# A helical minibinder against a HigA-family antidote protein

## The starting interface

The starting design is a 67-residue minibinder that lays two helices, joined by a short loop, against a bacterial addiction module antidote protein of the HigA family.

Target: MKKNRENQDSGNDRRPRHPGEVLKSVYLEPLGITQQDLADHLGITRVRINEVVLGKRAITHDTAIRLARFFDTTVEYWLGMQSDISLWEAKKNNEEEYRKIIPFKDIIKNKQ

Starting design: MGEDFIARQLRRNIKALKRAIRRTRKLLREMESSGDASDAMIAETRAVLRKFRRTKRKLERALRANQ

Computed backbone of the complex, before any changes:
Amino acid sequence: MKKNRENQDSGNDRRPRHPGEVLKSVYLEPLGITQQDLADHLGITRVRINEVVLGKRAITHDTAIRLARFFDTTVEYWLGMQSDISLWEAKKNNEEEYRKIIPFKDIIKNKQ
Amino acid sequence: MGEDFIARQLRRNIKALKRAIRRTRKLLREMESSGDASDAMIAETRAVLRKFRRTKRKLERALRANQ
């Protein structure tokens, strides 16, 4: 089943850009910073950086603080992008399960 | 001699910032056109773009003063 967001239209249908893609395309490539250089400066492993860049690893609060310090951004810049993609993935993968949750107001309404 | 090295480093860094500005502008356009990004995320990305531009101007002034 090839269901990669083809035929998506408005709303939350489009996949948000992963923060690892932004790290690569806005910072590493233009500034000529290798993944090893970044790892050395941040004090984390190159493997972790590579996994973030490839979208295989979420940006944690710790990594976001390190990136914000090094690149002079807010922490919220990195966490916001991570939150957007994590929320999108949750909705995409579990929509049916979330629809089963009955809003509290409807529970109270049905009980006298 | 030292000034030549400094000027070359400044020019290199200015070029890098020009590339980062282009990439950030592209990202911002995509966020605005897609509707996927929140207003807060768009504002944060605009702030990143402003900071890159400010840094580039500082380096350009330093380069003129070095020449």

On binder helix 1, Ala16, Arg19 and Ala20 cover target Pro30 and Leu31. Binder Arg23 and Glu30 form salt bridges with target Glu29 and Arg17, respectively, and binder Leu27 rests against target Arg17 and Val22. On helix 2, Met41, Glu44 and Val48 gather around target Tyr77, Lys51 pairs with target Asp72, and Phe52 meets target Val26 and Tyr27.

All structures here are computed models, and all binding outcomes are predictions drawn from them. Each candidate is compared with its parent, the best design up to that point.

## The loop and its flanking helices

The first candidate carries Ala37→Tyr, and its predicted binding is, in short, far better. Alanine at this loop position has no stable contact with the target. Tyrosine lies against target Pro16 and hydrogen-bonds to the backbone of Arg17. Aromatic rings stack well on proline, so the mutation probably gives the loop an anchor of its own. It is carried forward.

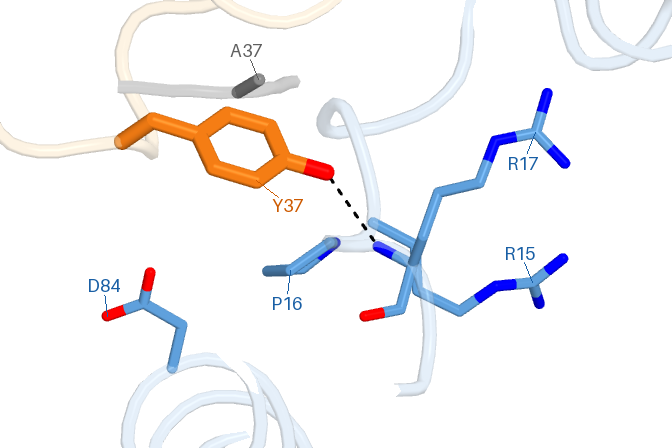
Ala37→Tyr near target Pro16 and Arg17, with the old side chain in gray, the new one in orange and target residues in blue. Dashes in these pictures mark polar contacts in a single prediction; the text goes by what most predictions agree on, which may be fewer bonds.

Following Thr24→Val/Ser34→Gln/Val48→Phe, predicted binding is sharply reduced. In the parent, Thr24 grazes target Val26, Ser34 has no lasting contact, and Val48 sits against target Tyr77. The candidate cannot be placed reliably on the target and is dropped. Phenylalanine may be too bulky beside Tyr77, but its effect is not isolated.

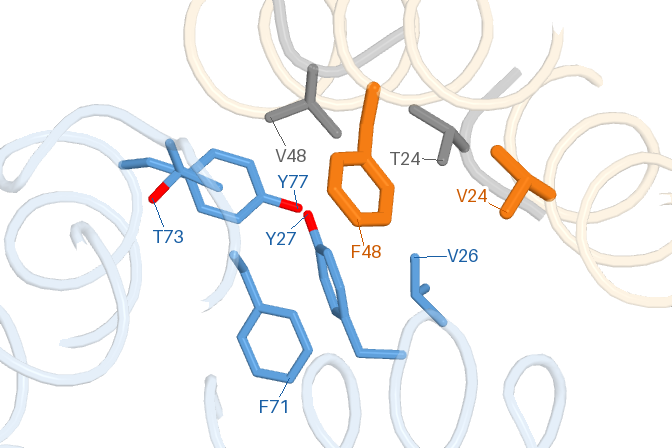
Val48→Phe and Thr24→Val with target Val26, Tyr27, Phe71, Thr73 and Tyr77.

With Ala16→Phe/Arg23→Ile, binding is expected to fall far below the parent's. Binder Ala16 normally touches target Leu31, while Arg23 pairs with target Glu29 and hydrogen-bonds to the backbone of Ser25. Isoleucine can make neither polar interaction, and phenylalanine needs much more room than alanine. Either could matter, and no dependable model of the complex emerges.

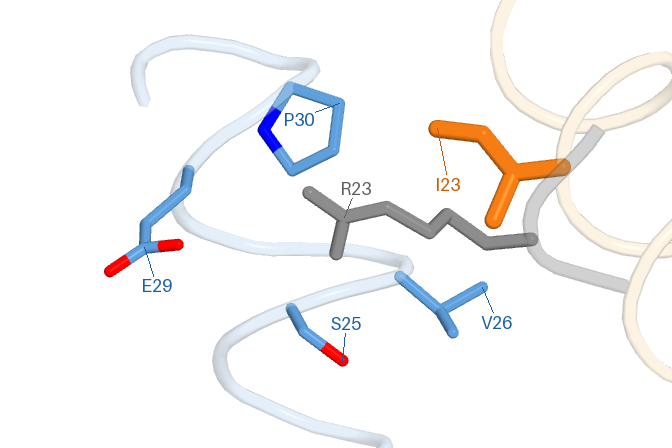
Arg23→Ile with target Ser25, Val26, Glu29 and Pro30.

Candidate Arg19→Leu/Lys26→Glu/Ser33→Thr has higher predicted affinity than the parent. Leu19 gives up arginine's hydrogen bond to the backbone of target Pro30 but stays against that residue, whose nonpolar ring plausibly suits it. Binder positions 26 and 33 have no stable contact before or after. The contacts do not settle the source of the gain, and all three mutations are kept.

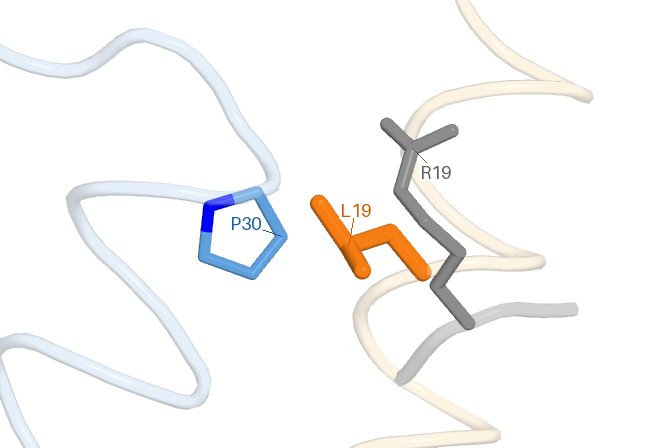
Arg19→Leu beside target Pro30.

The bottom line on Asp36→Asn is improved predicted binding. Aspartate only leans on target Trp88, whereas asparagine also reaches target Pro16 and hydrogen-bonds to the backbone of Arg14. Nearby, the backbone of binder Ser38 gains a hydrogen bond to target Asp84. Removing a negative charge may help the loop approach that acidic residue. This candidate becomes the parent.

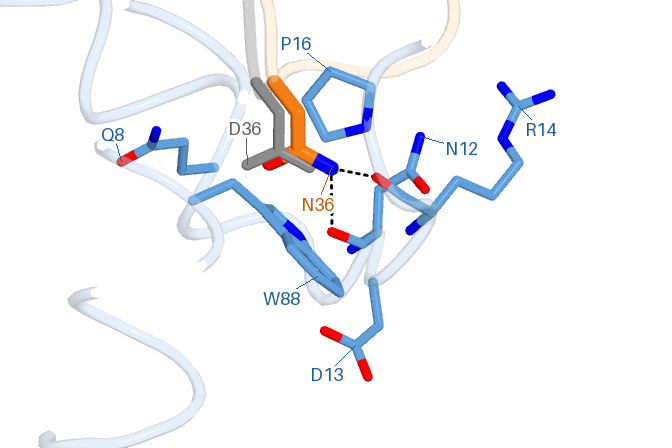
Asp36→Asn with target Asn12, Arg14, Pro16 and Trp88.

## The helical face and its margin

Arg23→Thr/Phe52→Lys is best summed up as far worse in predicted binding. Thr23 bonds to the backbone of target Val26 instead of Ser25 and loses the Glu29 salt bridge. Lys52 stays beside target Tyr27 and bonds to the backbone of Phe71, but leaves Val26. Binder Ala16 and Ala20 also lose their contacts with target Leu31 and Pro30. The new hydrogen bonds apparently cannot replace the lost charge pairing and nonpolar contact.

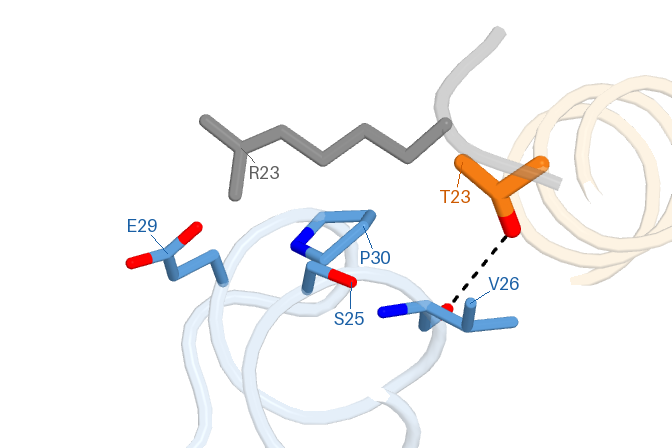
Arg23→Thr with target Ser25, Val26, Glu29 and Pro30.

After Arg12→Lys, modelled binding is essentially unaltered. Neither side chain engages the target from this early part of helix 1, and the positive charge is conserved, so little change is unsurprising. The parent keeps Arg12.

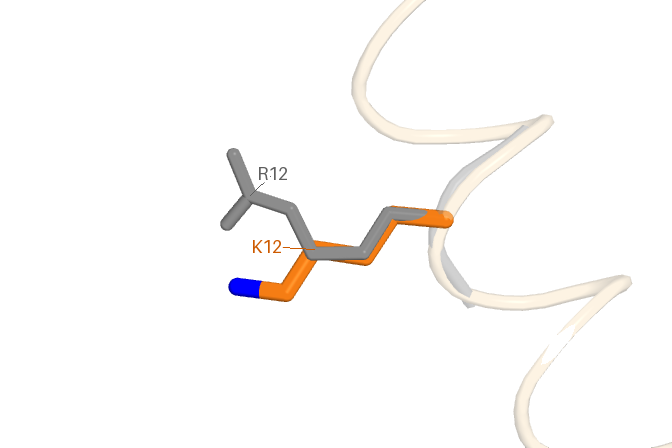
Arg12→Lys, with no target residue close enough to be drawn.

Once Arg23→Glu/Glu30→Lys/Ser38→Val is introduced, binding is expected to decrease steeply, and the binder's placement becomes uncertain. The helix 1 mutations reverse the charges that pair with target Glu29 and Arg17, probably turning attraction into repulsion. Valine may also disturb the loop where Ser38 bonds to target Asp84, though these effects cannot be separated.

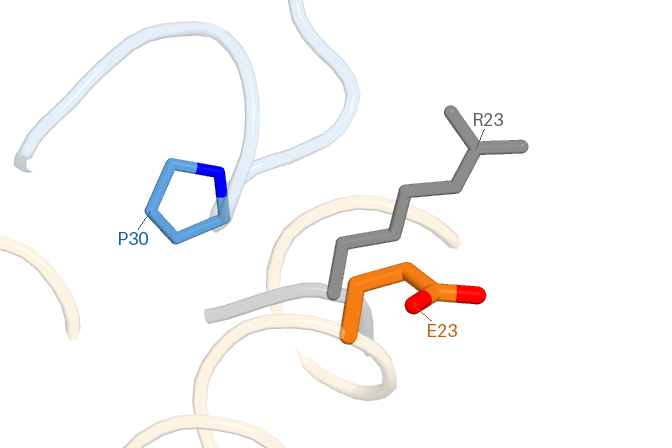
Arg23→Glu near target Pro30, with the parent binder overlaid on the candidate's pose.

For Leu27→Pro, predicted affinity is much lower than the parent's, and no reliable bound arrangement is found. Leucine sits within helix 1 against target Arg17 and Val22. Proline has less reach and lacks the backbone NH needed for helical hydrogen bonding, so it likely both removes the contact and distorts the helix.

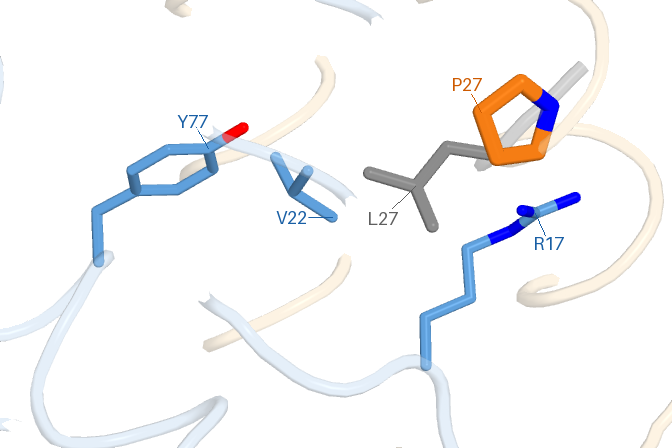
Leu27→Pro with target Arg17, Val22 and Tyr77.

## The surfaces around target Trp88 and Val26

The verdict on Asn36→Trp is that predicted binding is about the same. Tryptophan spreads across target Pro16, Asp84, Leu87, Trp88 and Lys91, but the loop loses its hydrogen bonds to target Arg14 and Asp84. The broader contact brings no evident advantage, and Asn36 stays.

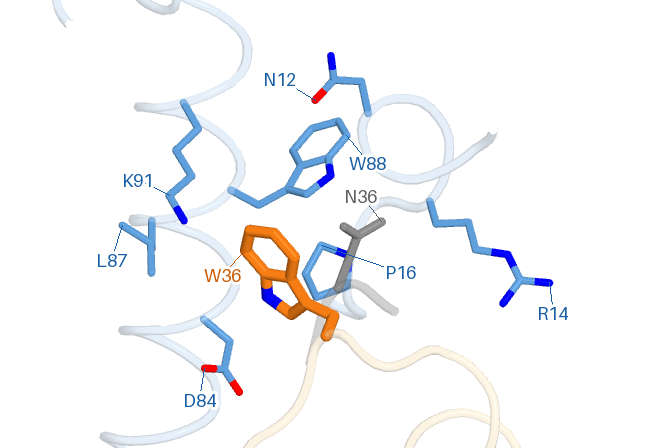
Asn36→Trp with target Pro16, Asp84, Leu87, Trp88 and Lys91.

In a word, the prediction for Arg23→Phe is worse. The ring touches target Arg17, Glu21, Val22, Ser25 and Val26, yet cannot reproduce arginine's salt bridge to Glu29 or its hydrogen bond to the Ser25 backbone. Binder Ala20 also shifts from target Pro30 to Val26. This single mutation suggests that arginine's polar interactions are worth more here than extra nonpolar surface.

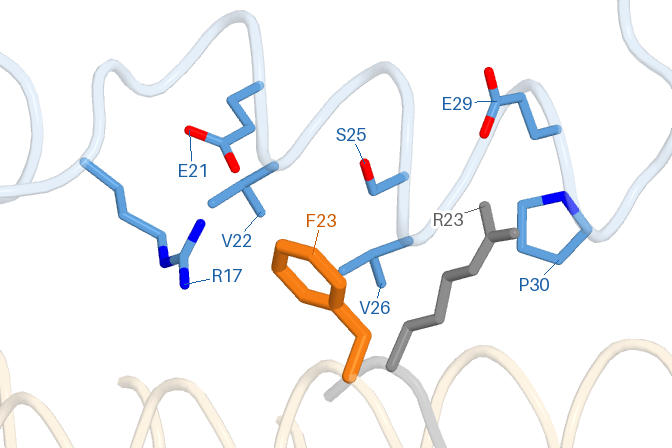
Arg23→Phe with target Arg17, Glu21, Val22, Ser25, Val26 and Glu29.

Following Asn36→Gln, computed binding is largely unchanged. The longer amide bonds to the backbone of target Gly11 and lies along Arg14, leaving Pro16 and Trp88. The backbone bond from binder Ser38 to target Asp84 disappears again, so it seems dispensable. The parent is retained.

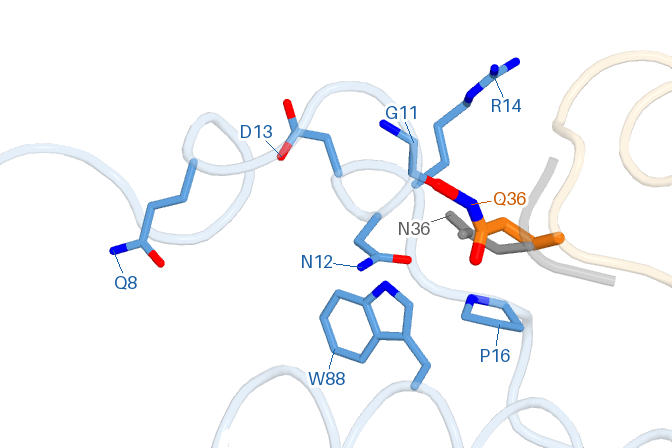
Asn36→Gln with target Gly11, Arg14, Pro16 and Trp88.

With Asn36→Ser in place, binding is expected to stay level with the parent. Serine preserves the backbone bond to target Arg14 and the Pro16 contact, but not the contact with Trp88. Asn36 remains. Since asparagine, tryptophan, glutamine and serine fare alike, the earlier gain more likely reflects losing aspartate's charge than making any particular contact.

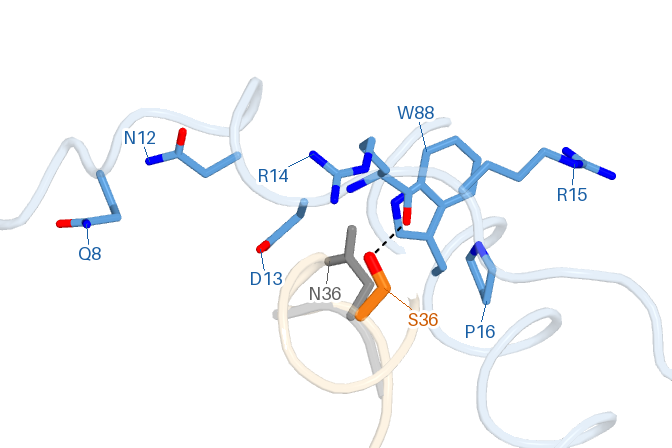
Asn36→Ser with target Arg14, Pro16 and Trp88.

Candidate Phe52→Ala shows lower predicted affinity than the parent. Alanine cannot reach target Val26 and Tyr27, which the ring covers. Binder Glu44, Thr45 and Val48 pick up contacts with target Glu76, Tyr77 and Thr73, respectively. Helix 2 thus appears to resettle, without making up for the uncovered hydrophobic patch.

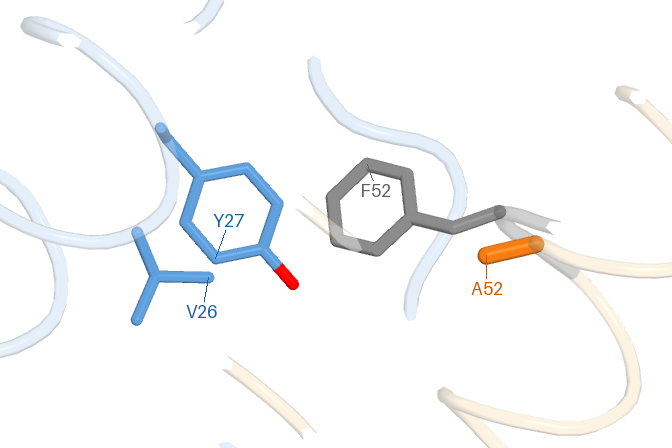
Phe52→Ala with target Val26 and Tyr27.

## Helix 2 and the edge of helix 1

For Leu17→Gln/Met41→Thr, the net prediction is improved binding. Met41 lies against target Tyr77, Gly80 and Met81, whereas threonine keeps the Met81 contact and hydrogen-bonds to target Asp84. Binder Ser38 gains a further bond to Asp84, and binder Met31 now meets target Met81. Gln17 only brushes target Leu31, where leucine has no stable contact. The polar network around Asp84 is a plausible cause, although neither mutation is tested alone. Both are carried forward.

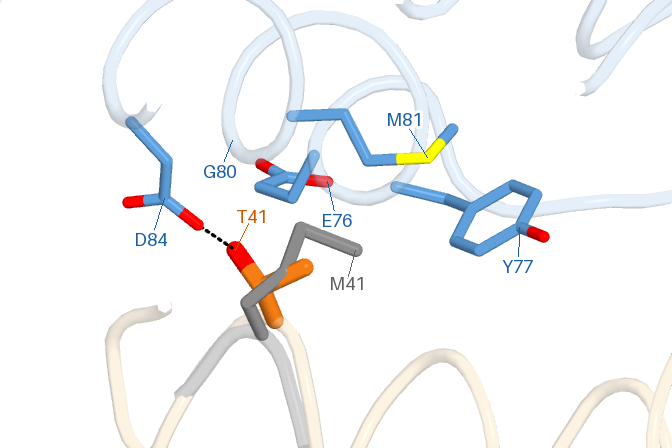
Met41→Thr with target Tyr77, Gly80, Met81 and Asp84.

Put briefly, Ala16→Phe/Phe52→Ile is predicted to bind far worse. Phe16 touches target Pro30 as well as Leu31, but binder Ala20 loses Pro30, and Ile52 fails to hold target Val26 and Tyr27. Losing the ring at position 52 probably contributes, as it does with alanine, and bulk at position 16 may add to the cost.

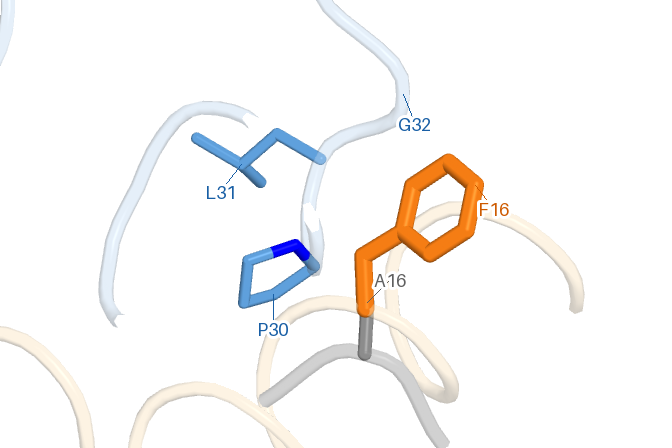
Ala16→Phe with target Pro30, Leu31 and Gly32.

After Thr41→Ser, predicted binding is effectively unaltered. Serine keeps the hydrogen bond to target Asp84 and trades the Met81 contact for a bond to the backbone of target Gly80. The shared hydroxyl appears to matter more than threonine's methyl group. The parent keeps Thr41.

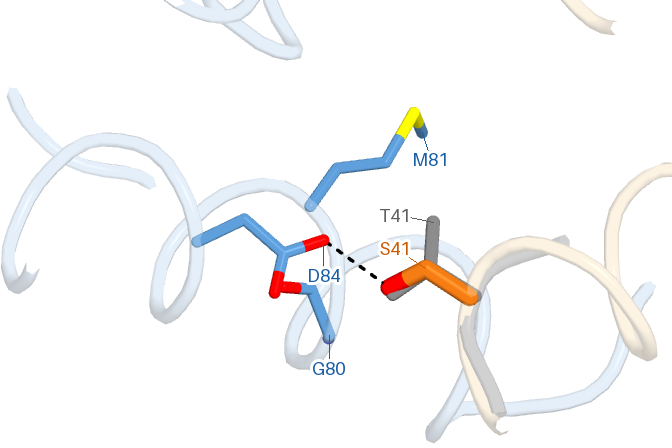
Thr41→Ser with target Gly80, Met81 and Asp84.

## The complete interface

The best design combines Leu17→Gln/Arg19→Leu/Lys26→Glu/Ser33→Thr/Asp36→Asn/Ala37→Tyr/Met41→Thr. It is predicted to bind far better than the starting design, and its interface is modelled with confidence.

Final design: MGEDFIARQLRRNIKAQKLAIRRTRELLREMETSGNYSDATIAETRAVLRKFRRTKRKLERALRANQ

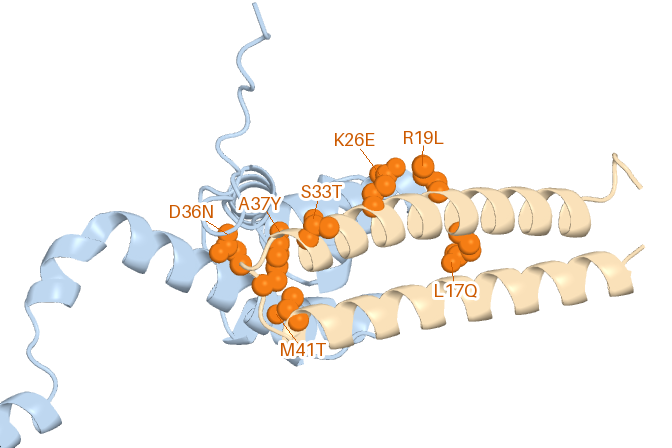
The final complex, with the target in pale blue, the binder in pale orange and side chains that differ from the start as orange spheres.

The predictions favor a binder that engages this target with its loop as well as both helices. In the loop, they favor tyrosine at position 37 against target Pro16, and an uncharged residue at 36, where size matters little. On helix 1, they favor Arg23 opposite target Glu29 and a helix-compatible hydrophobic residue such as Leu27 against target Val22. On helix 2, they favor an aromatic ring at 52 over target Val26 and Tyr27 and, less certainly, a small hydroxyl-bearing residue at 41 beside target Asp84. Binder Glu30, Glu44 and Lys51 supply polar contacts to target Arg17, Thr74 and Asp72, though their individual worth is untested.

The predictions argue against aspartate at binder position 36, proline at 27, and giving up Arg23 or Phe52. Bulky rings at 16 or 48 and reversed salt-bridge charges also warrant caution, although these appear only alongside other mutations.